The surface in question is a mostly greasy helical face on a putative thioesterase from Gammaproteobacteria, edged by loops that carry several positive charges. The binder is a nanobody of 119 residues, and it approaches this face largely through its three variable loops (CDR1, CDR2 and CDR3). Everything said here about binding comes from computed structure predictions, not from experiments.

Target sequence: MNLLIRLFWILLSRRKEPQCGAFDTLRVRSRVYPNDLDLNMHVNNGRFLTFADLGRVDWFFRSGAWGVARKKGFIPVIGDVNARFIRQLKAFDRFYVETRLLGWDDKWAFLEHKILDKNDRVAGLIVVRGMFWSKKHGGLKPVDLIKATGNATEQQHLESPALPEWVEKWRETLDSLSATARKEKEIQRSLEDR

Starting nanobody: QVKLEESGGGLVQAGRSLRLSCAASEHTDDIVAMGWFRQAPGKERESVAVILIDGGLTSYADSVKGRFTISRDNAKKTLYLQMNSLKPEDTAVYYCAALDITPGAESSWGQGTQVTVSS

The two are predicted to dock like this:
Amino acid sequence: MNLLIRLFWILLSRRKEPQCGAFDTLRVRSRVYPNDLDLNMHVNNGRFLTFADLGRVDWFFRSGAWGVARKKGFIPVIGDVNARFIRQLKAFDRFYVETRLLGWDDKWAFLEHKILDKNDRVAGLIVVRGMFWSKKHGGLKPVDLIKATGNATEQQHLESPALPEWVEKWRETLDSLSATARKEKEIQRSLEDR
Amino acid sequence: QVKLEESGGGLVQAGRSLRLSCAASEHTDDIVAMGWFRQAPGKERESVAVILIDGGLTSYADSVKGRFTISRDNAKKTLYLQMNSLKPEDTAVYYCAALDITPGAESSWGQGTQVTVSS
């Protein structure tokens, strides 16, 4: 089954009104198809990231985030992904993707995707760091998006849940990676200006 | 909220063609995709074809690839499904659907049109 059809079907089949869904754990069901497999007849590790996309887009839709961001001219941007592969999935296995908002800082929102087999055992654990971005306004602060979706009243001061400790350590590691990427870009720009 | 009305279903002999239409009224800029689904008696509803409104990218179920064509007329706000080389297994109620990303909106479905393919 083509990924676009799979996604459209999932979103239409799961049509429930958004509630305080930004903090709820949202679950989507799907199935492994032959085009999800590698040459060894196992689900390709990169395909787990594509499965997480199913849950992430479902979260965008059901939380109201997609509609709010699109009206303001924002597009989703994924900055970083952390993935742990735990169990294999076989052809035609049913699986689930559970998605929840872990929290945010001033710039980035953190979403968790658990890929579960038919027995609710974790097959993959994925955390993404992302934002909505526009050329006109730059990054949309996560707290402003959440308020706009109606998950909090305009009169409430909304604070992020505490991020898991390992996510905080991962976030610190990403700062070091960003510094390395800036250094490499500066080196390349210096070589090109010669 | 977009309202969808299917037409063009009917009884047709195997090997023949049929064209379904889906008229969309109260269409908004927040409709990002439209598609066709079908449900045969005693079976679950299944996807047939989808089209993205921006850019017109299409995708098809394997069972209809090469025989069915989804298209949309932007001026008329009408979705089409051209069904060629029809088979008895294509017999189903066909539904038009739209994905609306307006906050709080539910996805819209038409009421369906029956397609029956005789041997």

Numbering runs sequentially along each chain, so the nanobody positions do not follow the usual antibody schemes. On the target, L4, I5, F8, L11 and L12 line one helical stretch, and F61, W66 and R70 belong to a second helical region. Between and around them sit N2, R14, R15, K16, E17 and Q19. A partner for this surface therefore has to satisfy both oily side chains and a charged, polar rim. The starting nanobody had no pose that the prediction supported with confidence, so its own contacts cannot be described.

### Candidate 1: I101V

The replacement was I101V, in CDR3, and it was superior to the starting design by the score. No reliable contacts were available for I101, but V101 was modelled against the target's F61, W66 and G67. Valine is slightly smaller than isoleucine and just as nonpolar, which may have suited a site bounded by two aromatic rings. V101 was carried forward in the current lead.

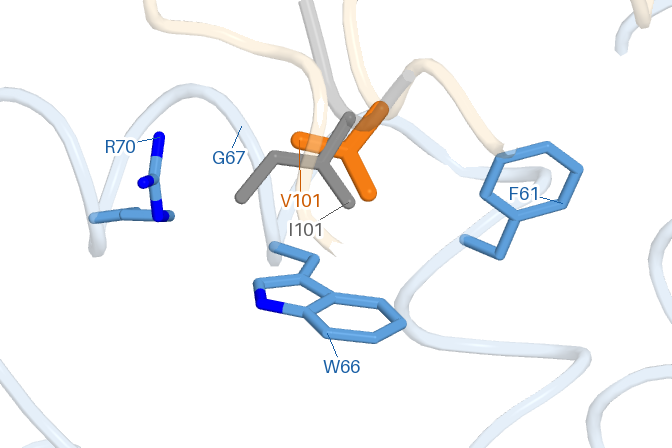
Close-up of I101V with target residues F61, W66, G67 and R70; the old side chain is gray, the new one orange and the target's residues blue. Throughout, dashed lines are the polar contacts of just the one model drawn; the text counts only contacts that most of the models share.

### Candidate 2: A33R + A105G

This candidate joined A33R in CDR1 to A105G in CDR3, and it was far inferior to the current lead by the score. In the lead, A33 rested against the target's F8, while A105 had no lasting contact. The candidate had no dependable pose. A positive charge next to F8 is a plausible cause, but the two replacements were not separated, and the contacts say nothing about what A105G contributed.

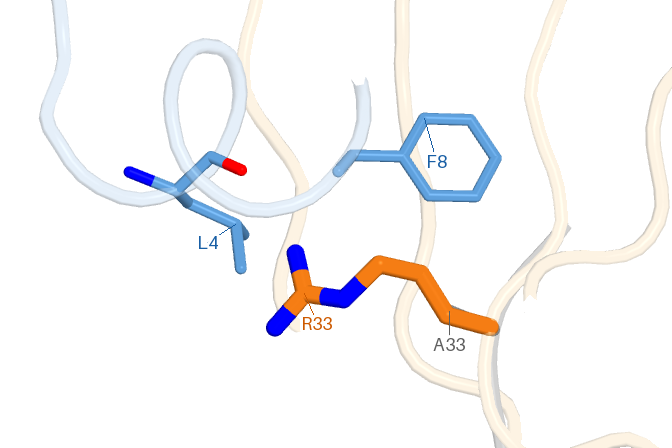
Close-up of A33R, laid onto the earlier design's pose, with target residues L4 and F8.

### Candidate 3: S59R

S59R, in CDR2, was inferior by the score. The lead's S59 hydrogen-bonded to the target's N2 and touched L4, a small polar residue serving a polar and a nonpolar neighbor at once. With arginine there, no trustworthy pose was predicted. The likely problem is size: arginine is much longer than serine and may not fit where serine did. S59 stayed.

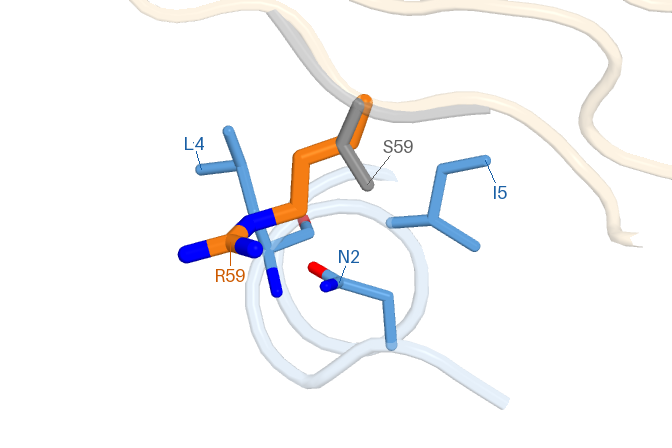
Close-up of S59R, laid onto the earlier design's pose, with target residues N2, L4 and I5.

### Candidate 4: S107L

With S107L, in CDR3, the score again came out inferior to the lead's. S107 had sat against the target's L12, and the leucine variant gave no confident placement from which to read new contacts. On polarity alone, leucine might look like a good match for L12. Its greater bulk may have outweighed that advantage, which is a reminder that a nonpolar neighbor does not guarantee room for a larger nonpolar side chain.

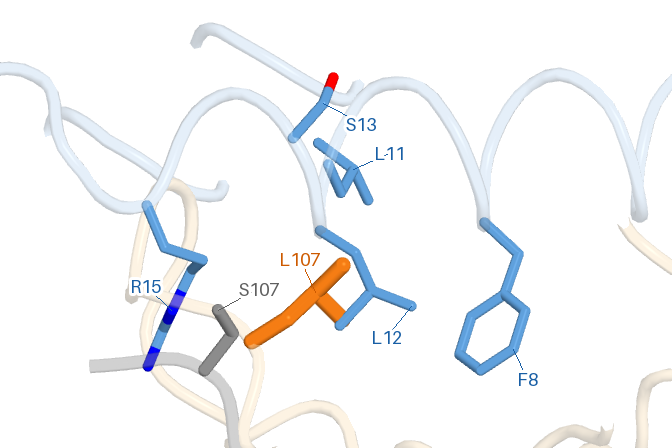
Close-up of S107L, laid onto the earlier design's pose, with target residues F8, L11, L12, S13 and R15.

### Candidate 5: L52Q

L52Q, in CDR2, proved inferior by the score. In the lead, L52 packed against the target's L4, a simple pairing of two nonpolar side chains. Glutamine is similar in length but polar, so it probably offered L4 a poorer partner. The variant's pose was too uncertain to show where the new side chain went, and L52 was kept.

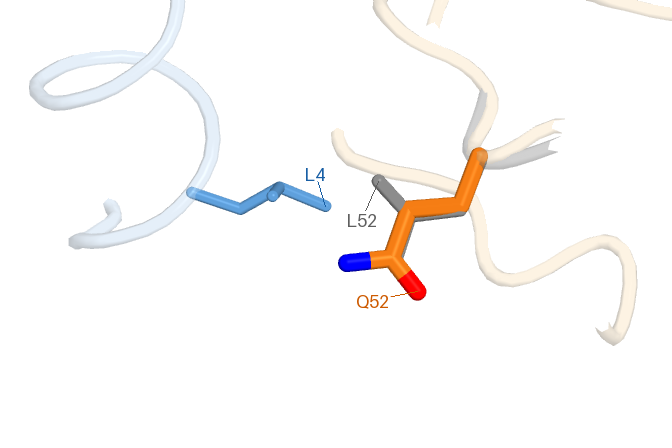
Close-up of L52Q, laid onto the earlier design's pose, with target residue L4.

### Candidate 6: G35N + G104D

Two glycines were replaced together, G35N in CDR1 and G104D in CDR3, and the result was far inferior by the score. G35 had made only slight contact with the target's F8. G104 had contributed a hydrogen bond from its backbone to Q19. Neither interaction could be confirmed in the candidate. Adding a side chain at either glycine may have disturbed the fit, but the pair does not reveal which replacement did more harm.

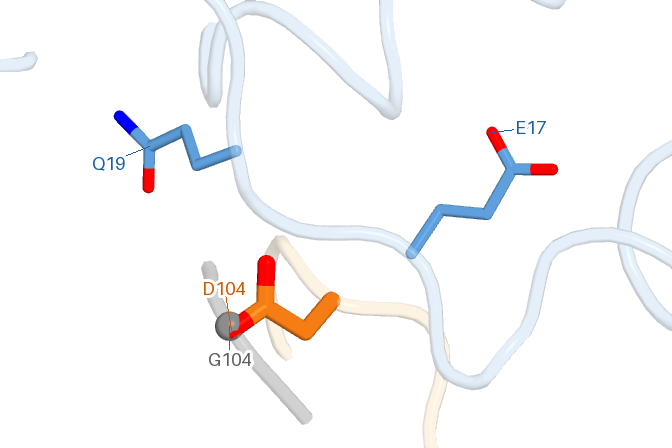
Close-up of G104D with target residues E17 and Q19.

### Candidate 7: D30T

D30T, in CDR1, scored about level with the current lead, so the lead was left unchanged. D30 had formed salt bridges with the target's R70 and K71. T30 kept only a packing contact with K71, as expected when a negative charge is replaced by a neutral side chain. Elsewhere, the backbone of I31 gained a hydrogen bond to R70, while S59 gained contact with I5 and lost its hydrogen bond to N2. These gains may have offset the lost charge pairing.

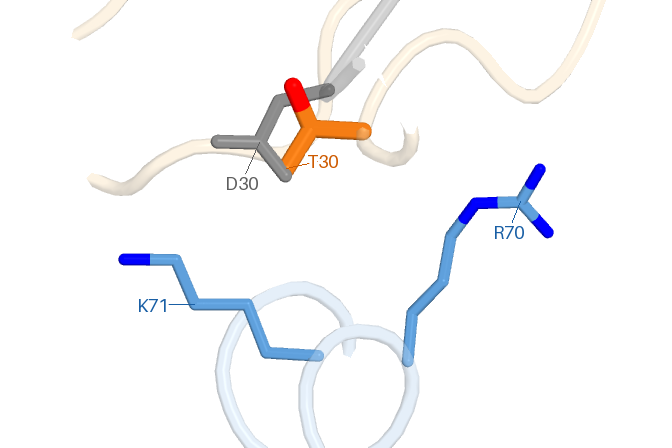
Close-up of D30T with target residues R70 and K71.

### Candidate 8: S59Y + A105L

S59Y in CDR2 was paired with A105L in CDR3, and by the score this candidate was far inferior. The lead's S59 still had its hydrogen bond to N2 and its contact with L4, and A105 still had no steady partner on the target. No firm pose emerged for the pair. Tyrosine, like the arginine tried earlier at this position, is far larger than serine, so crowding is a reasonable suspicion. The share due to A105L remains unknown.

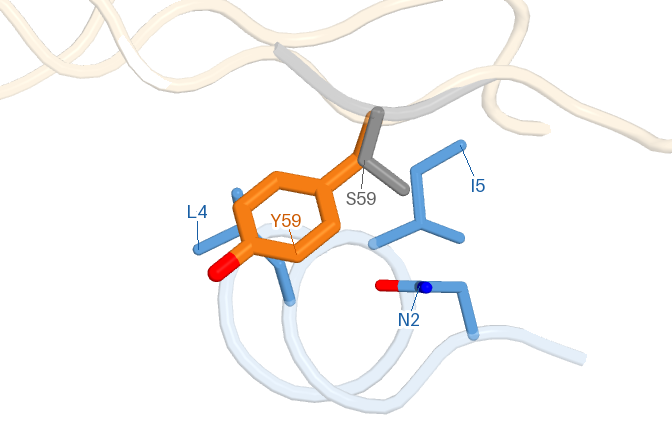
Close-up of S59Y, laid onto the earlier design's pose, with target residues N2, L4 and I5.

### Candidate 9: V50L

Even the modest V50L, in CDR2, was inferior by the score. V50 had packed against L4, I5 and F8, placing it in the middle of the target's oily helical stretch. Leucine preserves the nonpolar character but is slightly larger, so a tight fit around valine would be one explanation. The prediction did not settle on a pose for the variant, and V50 remained in the lead.

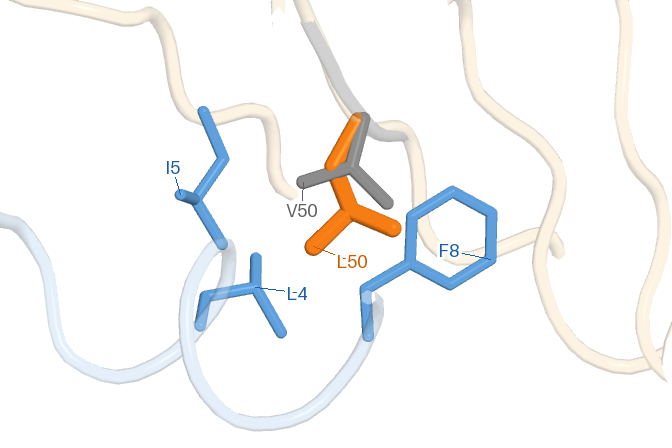
Close-up of V50L, laid onto the earlier design's pose, with target residues L4, I5 and F8.

### Candidate 10: G104T

G104T, in CDR3, was tested alone and was inferior by the score. It removed the glycine whose backbone had hydrogen-bonded to the target's Q19, and that bond could not be confirmed afterward. Threonine brings a side chain where glycine has none, and this added bulk may have been hard to accommodate. Here the loss belongs to position 104 by itself, unlike in the earlier paired test.

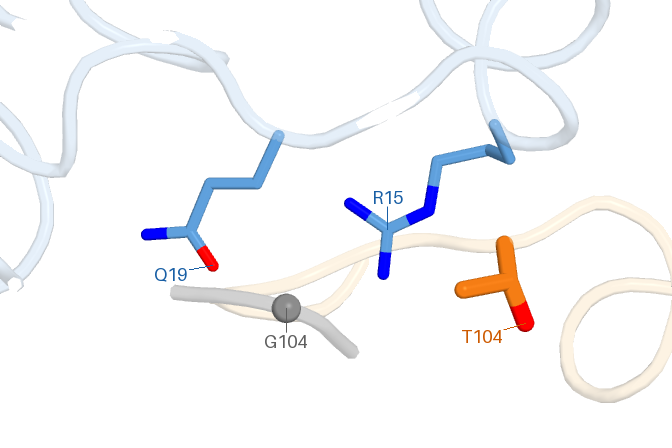
Close-up of G104T, laid onto the earlier design's pose, with target residues R15 and Q19.

### Candidate 11: M34F + V101I

M34F in CDR1 was combined with V101I in CDR3, the latter restoring the starting residue. By the score the pair was far inferior. M34 had made only marginal contact with F8, whereas V101 had packed against F61, W66 and G67. Losing valine's fit at 101 agrees with the first comparison, but M34F may also have contributed. With no reliable pose, the contacts cannot divide the penalty between them.

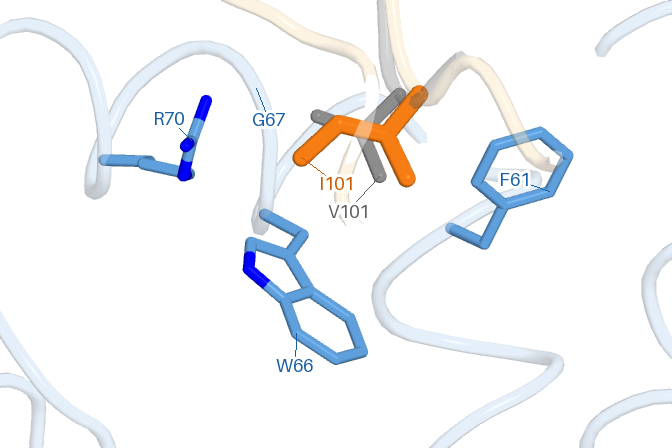
Close-up of V101I with target residues F61, W66, G67 and R70.

### Candidate 12: S107D

S107D, in CDR3, fell far below the lead and was clearly inferior by the score. S107 still lay against L12 in the lead, and no confident arrangement replaced that contact. The target's nearby loop is rich in positive charge, which might seem to favor aspartate. A charged group beside nonpolar L12 is nevertheless a poor match, and that may have mattered more.

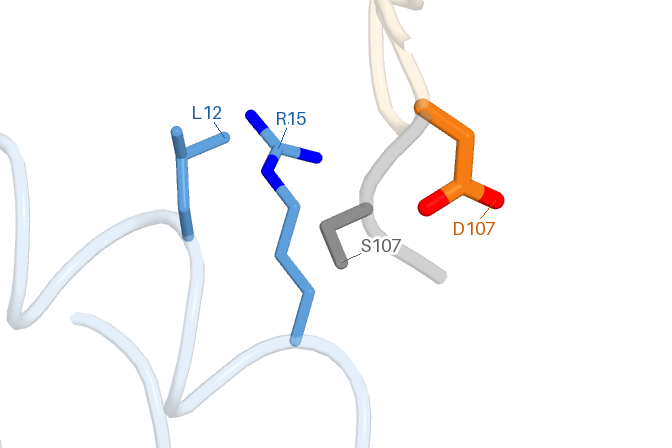
Close-up of S107D with target residues L12 and R15.

### Candidate 13: L99V + S107G

This candidate combined L99V and S107G, both in CDR3, and it was superior to the lead by the score. L99 had packed on L11 and F61; V99 touched F8, L11, L12 and F61. G107 kept only light contact with L11, L12 and R14. P103 gained contact with Q19, V32 exchanged W66 for F61, and the I31 backbone gained a hydrogen bond to R70. In return, D30 lost its salt bridge with R70 and R45 lost its contact with W9. Smaller side chains may have let the loop sit better, though the two effects were not isolated. V99 and G107 both joined V101 in the new lead.

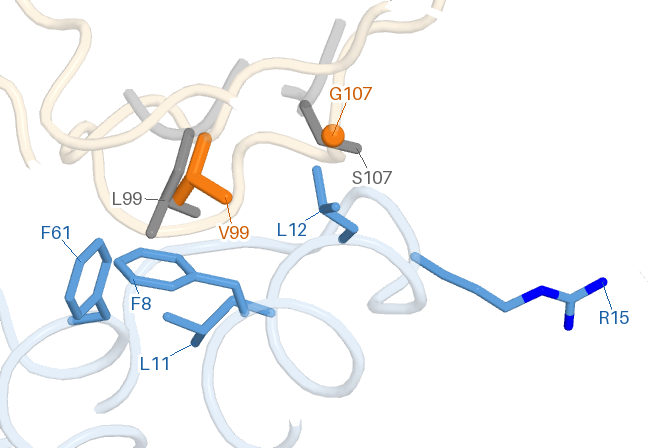
Close-up of L99V and S107G with target residues F8, L11, L12, R15 and F61.

### Candidate 14: A33K + V50N

A33K in CDR1 came with V50N in CDR2, and the candidate was far inferior by the score. A33 had packed on F8, and V50 on I5 and F8. The replacements put a positive charge and a polar amide at these two nonpolar contact points, a probable mismatch. No sound pose was obtained, and the harm cannot be assigned to one of them.

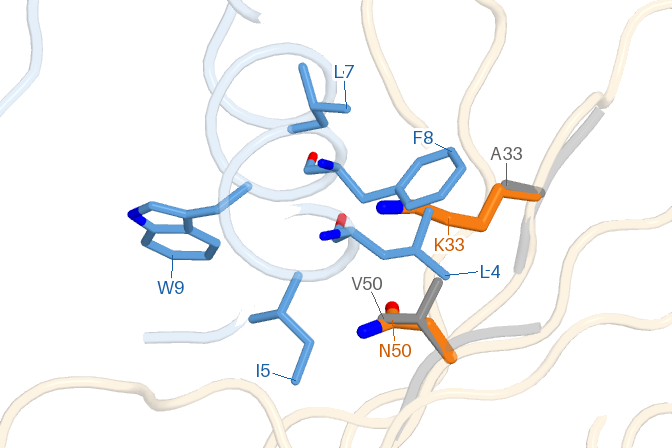
Close-up of A33K and V50N, laid onto the earlier design's pose, with target residues L4, I5, L7, F8 and W9.

### Candidate 15: A33F

A33F, in CDR1, was superior by the score and became the lead. A33 had reached only F8, whereas F33 packed against L4, F8, L11 and F61. The large aromatic ring probably suited this greasy patch by covering more of it. One contact was given up, that of L52 with L4, but the predicted balance was still favorable.

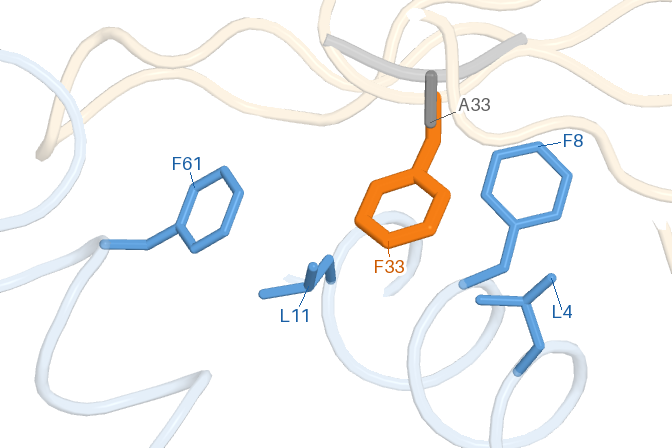
Close-up of A33F with target residues L4, F8, L11 and F61.

### The final design and what the target wants

The last lead was also the best design overall. It carried A33F, L99V, I101V and S107G, and was far superior to the start by the score. Its predicted interface was only moderately confident.

Final nanobody: QVKLEESGGGLVQAGRSLRLSCAASEHTDDIVFMGWFRQAPGKERESVAVILIDGGLTSYADSVKGRFTISRDNAKKTLYLQMNSLKPEDTAVYYCAAVDVTPGAEGSWGQGTQVTVSS

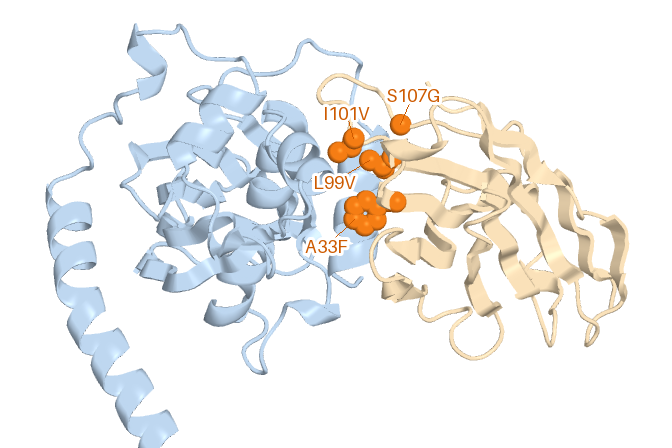
The whole final complex, with the target in pale blue, the binder in pale orange and the side chains that differ from the start as orange spheres.

The predictions favor a nonpolar center. F33, V50, V99 and V101 cover much of the surface formed by L4, F8, L11, L12, F61 and W66, with framework residues F37 and W109 adding contacts to W9 and L12. At 33, a large aromatic did well, while both candidates with a positive charge there did badly, each alongside a second replacement. At 50, valine is the safest choice: leucine alone was worse, and asparagine was worse in a pair. Valine is also favored at 101. At 99 it looks promising, but was tested only together with S107G.

Small residues suit three other positions. S59 should stay serine, where it reaches N2 and L4; arginine was worse, as was tyrosine in a pair. G104 should stay glycine, its backbone now bonded to the backbone of E17. At 107, leucine and aspartate both failed to improve on serine, while glycine appeared in a better design without being isolated.

At the rim, the backbones of D29 and I31 hydrogen-bond to R70, and D54 forms a salt bridge with it. Negative charge is reasonable there, although D30T showed that not every such pairing is essential. L52 is better left as leucine than changed to glutamine, even though its contact with L4 was absent from the final model. Above all, avoid charge against the oily center and extra bulk where the fit already seems close.